Side-chain swaps in an antibody Fv modelled against a putative Xanthomonadaceae nuclease

The target was a putative flap endonuclease-1-like 5' DNA nuclease from Xanthomonadaceae, possibly a single domain of the full protein. Its site comprised helical surfaces and two short loops, where hydrophobic side chains lay beside exposed backbone and a few charges.

The target sequence was: MPFATHERERLLAAHGVGPTVIARLEQIGYHTFADLAQATPADINAQIAAMLGTTCWRNSPQARTAIANAIAVAQAQSPNTSSKKSSIIR

The starting antibody Fv, numbered sequentially along each chain, was: VH: QVQLVQSGAEVKKPGASVKVSCKASGYNFTSNFLNWMRQAPGQGLEWMGWILVARGVTKYADKFQGRVTFTLDTSISTAYMELSRLRSDDTAVYYCARRKAPSNALDYWGQGTLVTVSS VL: DVVMTQSPLSLPVTLGQPASISCRSSQSLVNEEGKNLLHWYLQKPGQSPQLLIYKASNRASGVPDRFSGSGSGTDFTLKISRVEAEDVGVYYCMQNLELLATFGQGTKLEIK

All structures, and all judgements of whether binding rose, fell or held, were computed rather than measured. Each mutant carried one swap and was compared with the template, meaning the best design up to that point.

In the starting model, heavy Phe33, Leu52 and Val57 and light Leu99 covered a largely hydrophobic patch around target Ile28, Ala50 and Met51. Heavy Arg55 reached target Asp35, and heavy Arg99 hydrogen bonded to the target backbone. Light Asn31 and Glu33 met the stretch from target Gly53 to Cys56.

The first mutant changed light Glu33 to Tyr, and the swap was predicted to undermine the interaction. This CDR-L1 glutamate had hydrogen bonded to target Thr54 and Thr55, including the backbone of the latter. Tyrosine lay against target Leu52, Thr54, Cys56 and Trp57 but made none of those bonds, and light Asn31 lost its bond to the backbone of target Gly53. Broader packing was apparently a poor exchange for polar pairing.

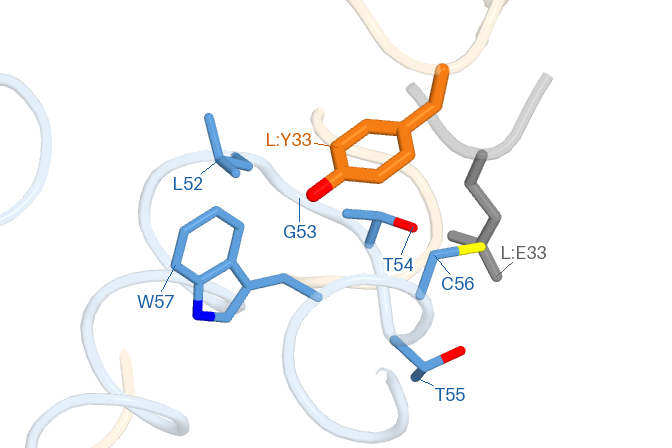
Light Glu33 to Tyr, with the old side chain in gray, the new one in orange and target Leu52 through Trp57 in blue. Here and below, any dashes link polar atoms that lie close in one sampled model; the text counts only contacts that most of the models share.

Against the template, heavy Arg55 to Phe was predicted to leave the Fv a far poorer binder. From CDR-H2, arginine had formed a salt bridge with target Asp35, bonded to the backbone of target Ile28 and Gly29, and rested against target Tyr30 and Gln47. The mutant could not be placed reliably on the target. A phenyl ring offers neither charge nor hydrogen-bond donors, which probably accounted for the loss.

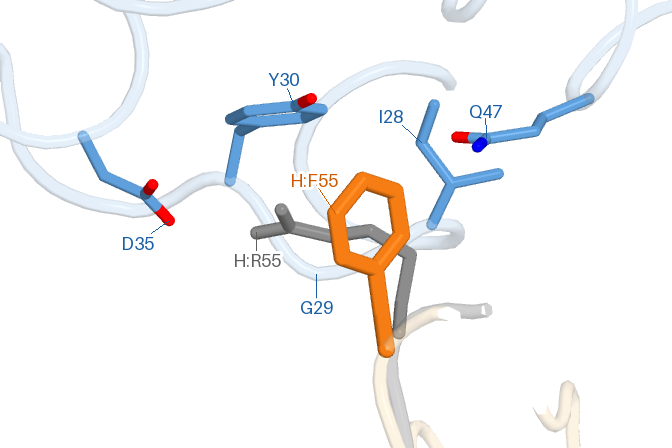
Heavy Arg55 to Phe, laid onto the template's pose, with target Ile28, Gly29, Tyr30, Asp35 and Gln47.

With light Leu99 to Ile, predicted affinity stayed about level with the template's. Both isomers contacted target Gln27 and Met51 from CDR-L3, suggesting that this position tolerated a change in branching. Elsewhere, heavy Asn104 gained a hydrogen bond to the backbone of target Ala50, while heavy Arg99 lost its bond to that of target Met51. The swap was not carried forward.

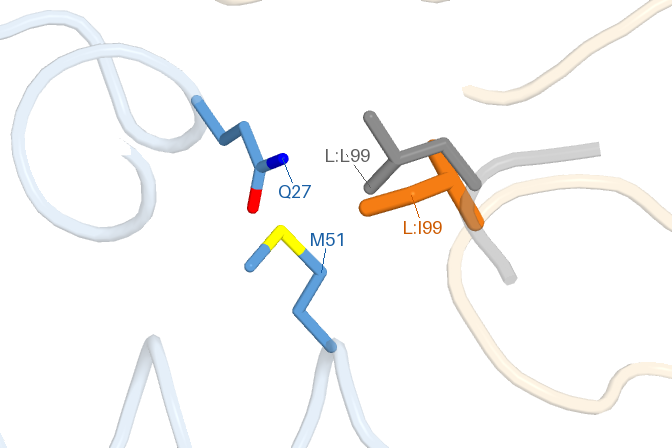
Light Leu99 to Ile, beside target Gln27 and Met51.

The computed binding outcome for heavy Arg55 to Tyr, relative to the template, was a large loss. Where arginine had engaged target Asp35 and the nearby backbone, the tyrosine mutant gave no dependable arrangement from which to read contacts. Its hydroxyl can donate a hydrogen bond, but that seemed insufficient to replace a flexible, positively charged side chain with several donors.

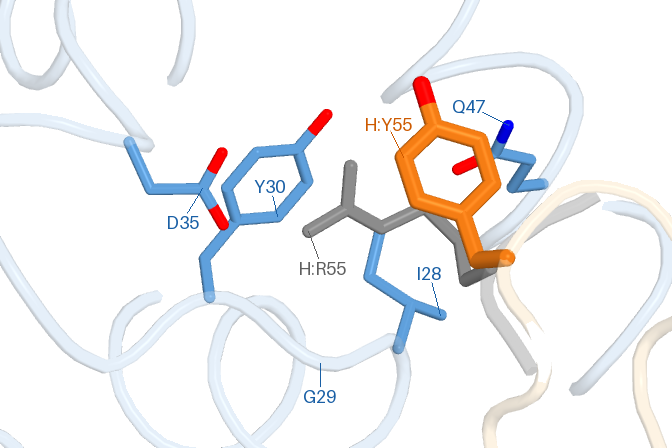
Heavy Arg55 to Tyr, laid onto the template's pose, with target Ile28, Gly29, Tyr30, Asp35 and Gln47.

Owing to the swap of heavy Val57 to Ala, the modelled interaction was reinforced. The smaller CDR-H2 side chain still touched target Ile28, as valine had, and heavy Arg55 now packed against that isoleucine too. Removing two methyl groups may have let the arginine settle closer without sacrificing the hydrophobic contact. This mutant became the template.

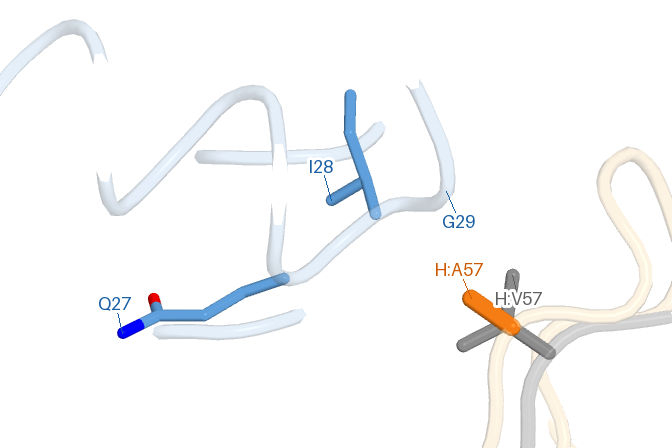
Heavy Val57 to Ala, beside target Gln27, Ile28 and Gly29.

Light Lys35 to Thr was predicted to leave the Fv binding much as the new template did. Neither residue made a lasting contact with the target from this CDR-L1 position. Nearby, light Glu33 gained a hydrogen bond to the backbone of target Cys56, but no clear advantage came with it, and lysine was kept.

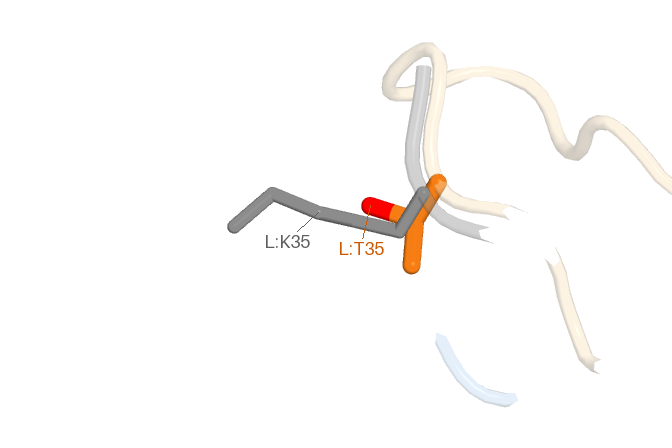
Light Lys35 to Thr, with no target residue close enough to be drawn.

For heavy Ala57 to Gly, predicted affinity fell far below the template's. Alanine had packed against target Ile28, whereas glycine only grazed target Gln27, Ile28 and Gly29. A new bond from heavy Asn104 to the backbone of target Gly53 did not compensate. Taken with valine, this suggested an optimum at a single methyl group, whose removal gave up hydrophobic contact and may also have loosened the loop.

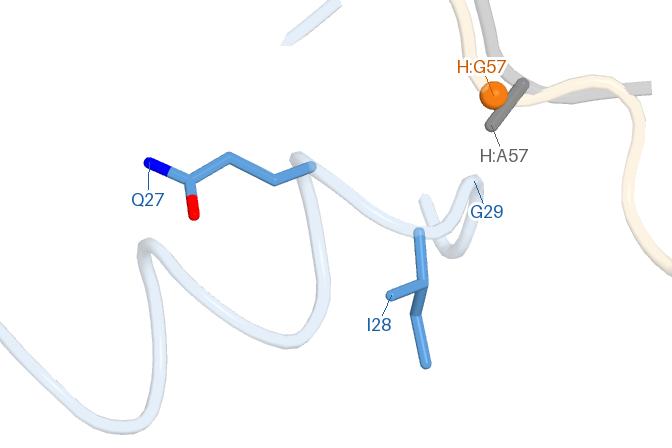
Heavy Ala57 to Gly, beside target Gln27, Ile28 and Gly29.

Compared with the template, heavy Arg55 to His came out as a loss in computed binding. Arginine had lain against target Ile28 and Tyr30, bonded to the Gly29 backbone and paired with Asp35. Histidine instead touched target Met51, and the Fv adopted a different pose. Being shorter and mostly uncharged at neutral pH, histidine probably shared the inability of phenylalanine and tyrosine to sustain the salt bridge.

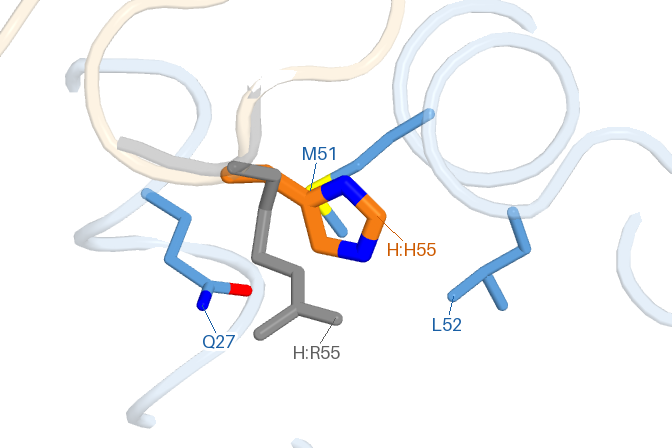
Heavy Arg55 to His, with the old binder laid onto the new pose, near target Gln27, Met51 and Leu52.

Swapping heavy Arg99 to Trp severely undermined the predicted interaction. In this template the CDR-H3 arginine only brushed target Ala50 and Met51, yet the mutant had no well-defined placement on the target. Such faint contacts did not explain so large an effect. The rigid indole may have fitted poorly or altered the shape of the loop.

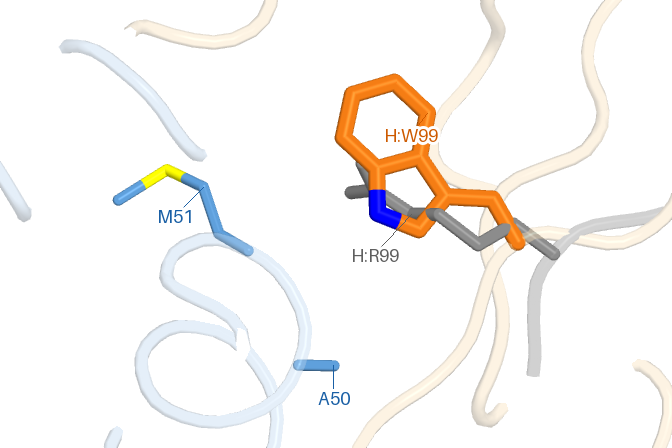
Heavy Arg99 to Trp, beside target Ala50 and Met51.

Against the template, light Glu33 to Asp was predicted to make the Fv a better binder. Aspartate preserved the hydrogen bonds and packing at target Thr54 and Thr55, and exchanged packing against target Cys56 for a bond to its backbone. A carboxylate suits hydroxyl and backbone amide donors, and a shorter side chain may have held it there with less loss of freedom. The added bond alone was a doubtful explanation, since it had also appeared in the light Lys35 to Thr mutant without benefit. Light Asp33 joined heavy Ala57 in the template.

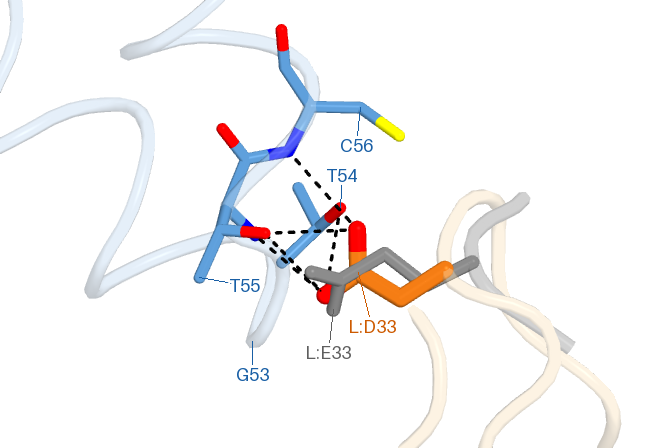
Light Glu33 to Asp, beside target Gly53, Thr54, Thr55 and Cys56.

After the swap of heavy Asn32 to Asp, the template's predicted affinity was essentially retained. This CDR-H1 position had no persistent contact with the target in either form, although its neighbour, heavy Phe33, lay in the interface. The added charge presumably had no partner within reach, and the swap was not adopted.

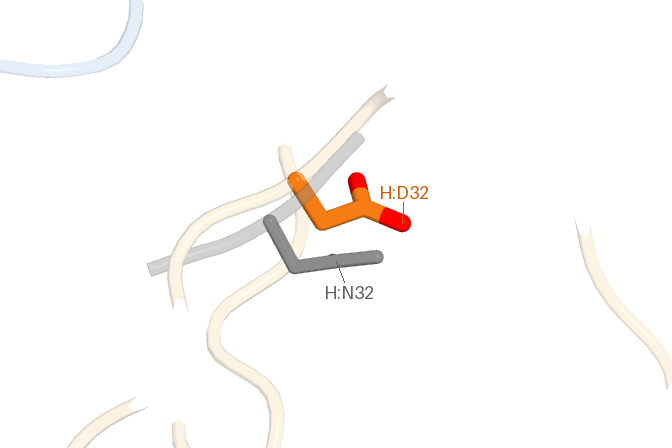
Heavy Asn32 to Asp, with no target residue near enough to be shown.

The computed outcome for heavy Arg99 to Trp, now made in the template containing light Asp33, was a large loss of binding. Here arginine had hydrogen bonded to the backbone of target Ala50 and Met51, and the mutant again could not be positioned with confidence. Arginine is well suited to donating bonds to carbonyls near the end of a helix. Because tryptophan had fared badly even when those contacts were faint, its bulk or lack of charge probably mattered as well.

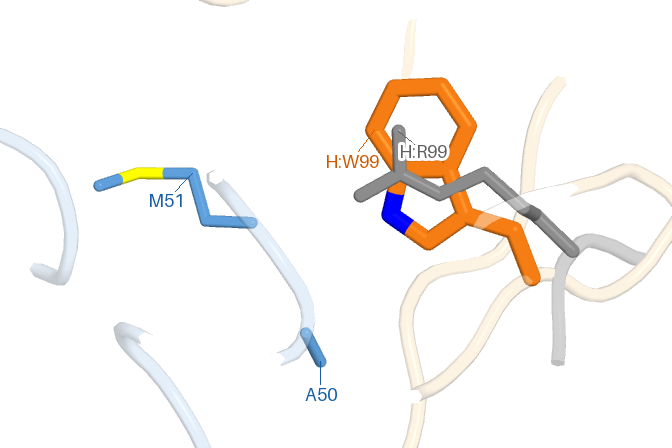
Heavy Arg99 to Trp, shown with target Ala50 and Met51.

The swap of heavy Val53 to Ile left the modelled interaction largely undisturbed. Although it lay among the contacting residues of CDR-H2, this position did not steadily engage the target with either side chain. One extra carbon on a similarly branched residue appeared easy to accommodate, and the template kept valine.

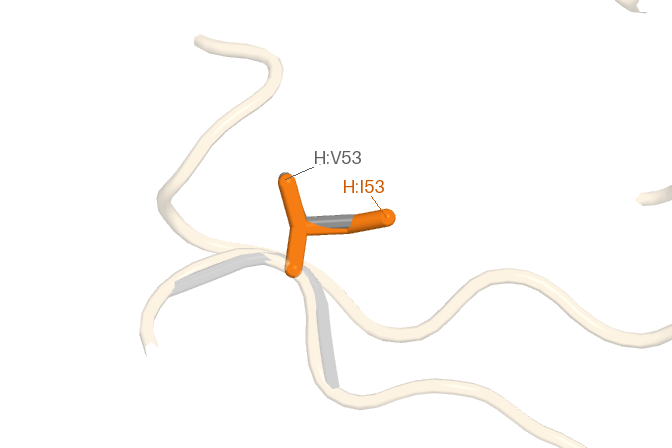
Heavy Val53 to Ile, with no target residue within drawing distance.

Heavy Asn104 to Tyr was predicted to leave the Fv about as good a binder as the template. Asparagine had rested against target Gly53 from CDR-H3, and tyrosine extended that contact to target Ala50. There was evidently room for a ring, but covering more surface brought no clear return, so asparagine remained.

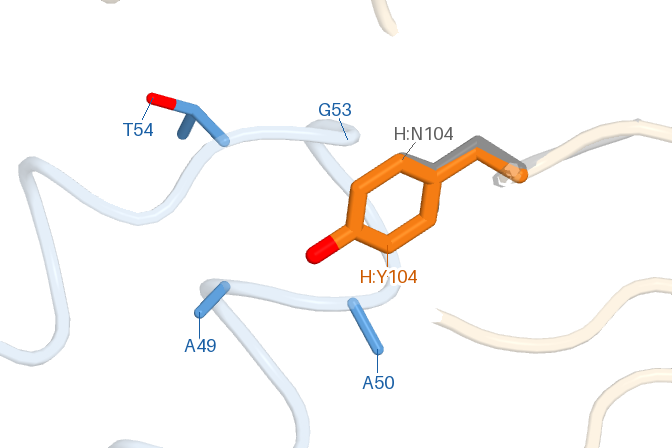
Heavy Asn104 to Tyr, beside target Ala49, Ala50, Gly53 and Thr54.

With heavy Leu52 to Trp, expected affinity was greatly diminished relative to the template. The CDR-H2 leucine had fitted against target Ile28 and Gln47, whereas the mutant yielded no trustworthy model of the complex. The indole was plausibly too large for the space that leucine had occupied, although no particular clash could be established.

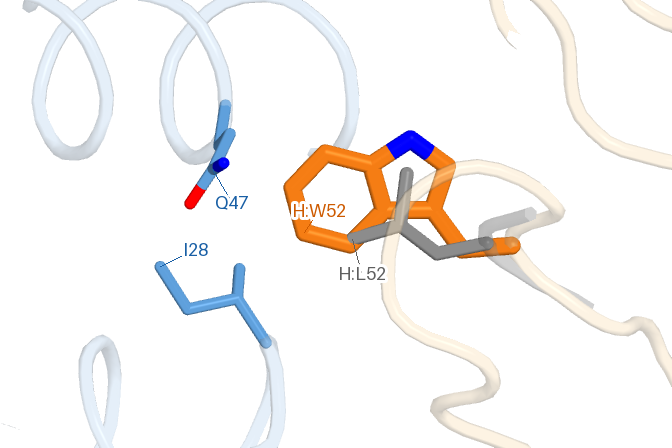
Heavy Leu52 to Trp, beside target Ile28 and Gln47.

The predicted binding outcome for heavy Leu52 to Phe, against the same template, was a loss, though a smaller one than with tryptophan. Phenylalanine preserved the contacts with target Ile28 and Gln47, and heavy Arg55 gained packing against target Gly29, so the contacts alone did not account for the decline. The order of leucine, phenylalanine and tryptophan suggested that fit worsened as the side chain grew larger and more rigid.

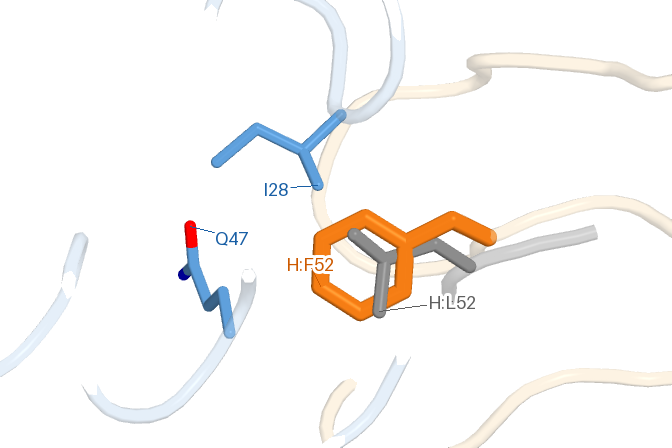
Heavy Leu52 to Phe, beside target Ile28 and Gln47.

As a result of swapping heavy Trp50 to Leu, the computed interaction was greatly weakened. The CDR-H2 tryptophan had lain against target Met51, but leucine made no stable contact with the target, and heavy Leu52 also lost its contact with target Gln47. Aromatic faces pair favourably with methionine, and this one may have both covered that side chain and supported the neighbouring leucine. Tryptophan was retained.

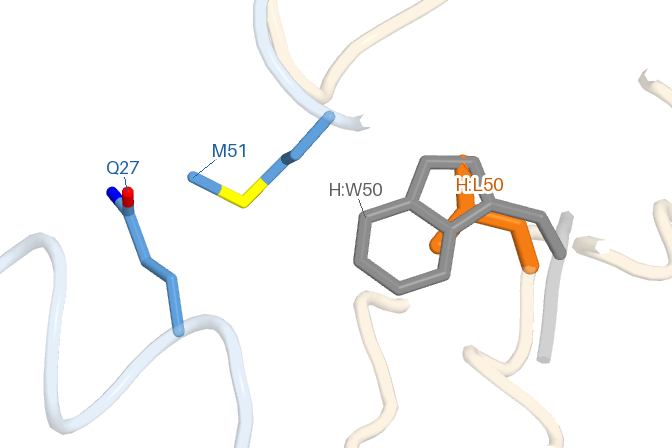
Heavy Trp50 to Leu, beside target Gln27 and Met51.

The best design overall combined heavy Val57 to Ala with light Glu33 to Asp. It was predicted to bind far better than the starting Fv, although its interface was modelled with only moderate confidence.

Its sequence was: VH: QVQLVQSGAEVKKPGASVKVSCKASGYNFTSNFLNWMRQAPGQGLEWMGWILVARGATKYADKFQGRVTFTLDTSISTAYMELSRLRSDDTAVYYCARRKAPSNALDYWGQGTLVTVSS VL: DVVMTQSPLSLPVTLGQPASISCRSSQSLVNEDGKNLLHWYLQKPGQSPQLLIYKASNRASGVPDRFSGSGSGTDFTLKISRVEAEDVGVYYCMQNLELLATFGQGTKLEIK

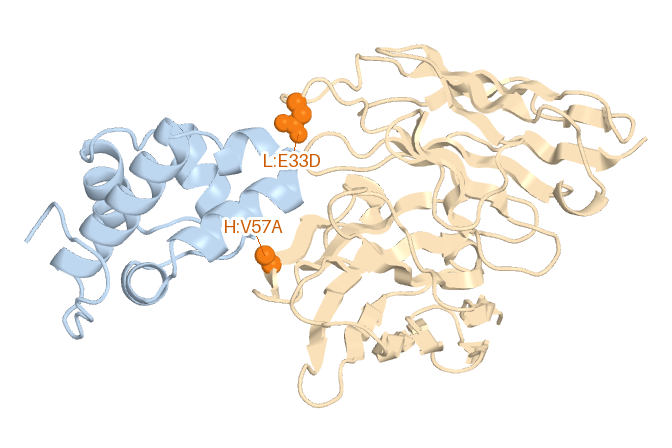
The whole final complex, with the target in pale blue, the binder in pale orange and the side chains that differ from the start as orange spheres.

Taken together, the predictions favoured a closely fitted hydrophobic centre flanked by polar anchors. One anchor was arginine at heavy position 55, long enough to pack along target Ile28 and Tyr30 while reaching Asp35. Another was a carboxylate at light position 33, preferably the shorter aspartate, facing target Thr54, Thr55 and Cys56. Arginine was also preferred at heavy position 99, beside the backbone of target Ala50 and Met51. In the centre, the models favoured a broad aromatic at heavy position 50 against target Met51, and leucine at heavy position 52 and alanine at heavy position 57 against target Ile28, with either leucine or isoleucine at light position 99. Heavy Phe33 and light Asn31, Glu32, Leu37 and Glu98 also met the target in the final model, the last through a salt bridge with target Arg24, but their preferences were not tested.

The predictions argued against putting rings in place of the charged anchors, enlarging heavy Leu52 to an aromatic, shrinking heavy Trp50 to leucine or reducing heavy Ala57 to glycine. Swaps at positions without steady target contact made little difference. Both predicted gains in binding came from modestly shortening a side chain already at the interface while preserving its chemistry.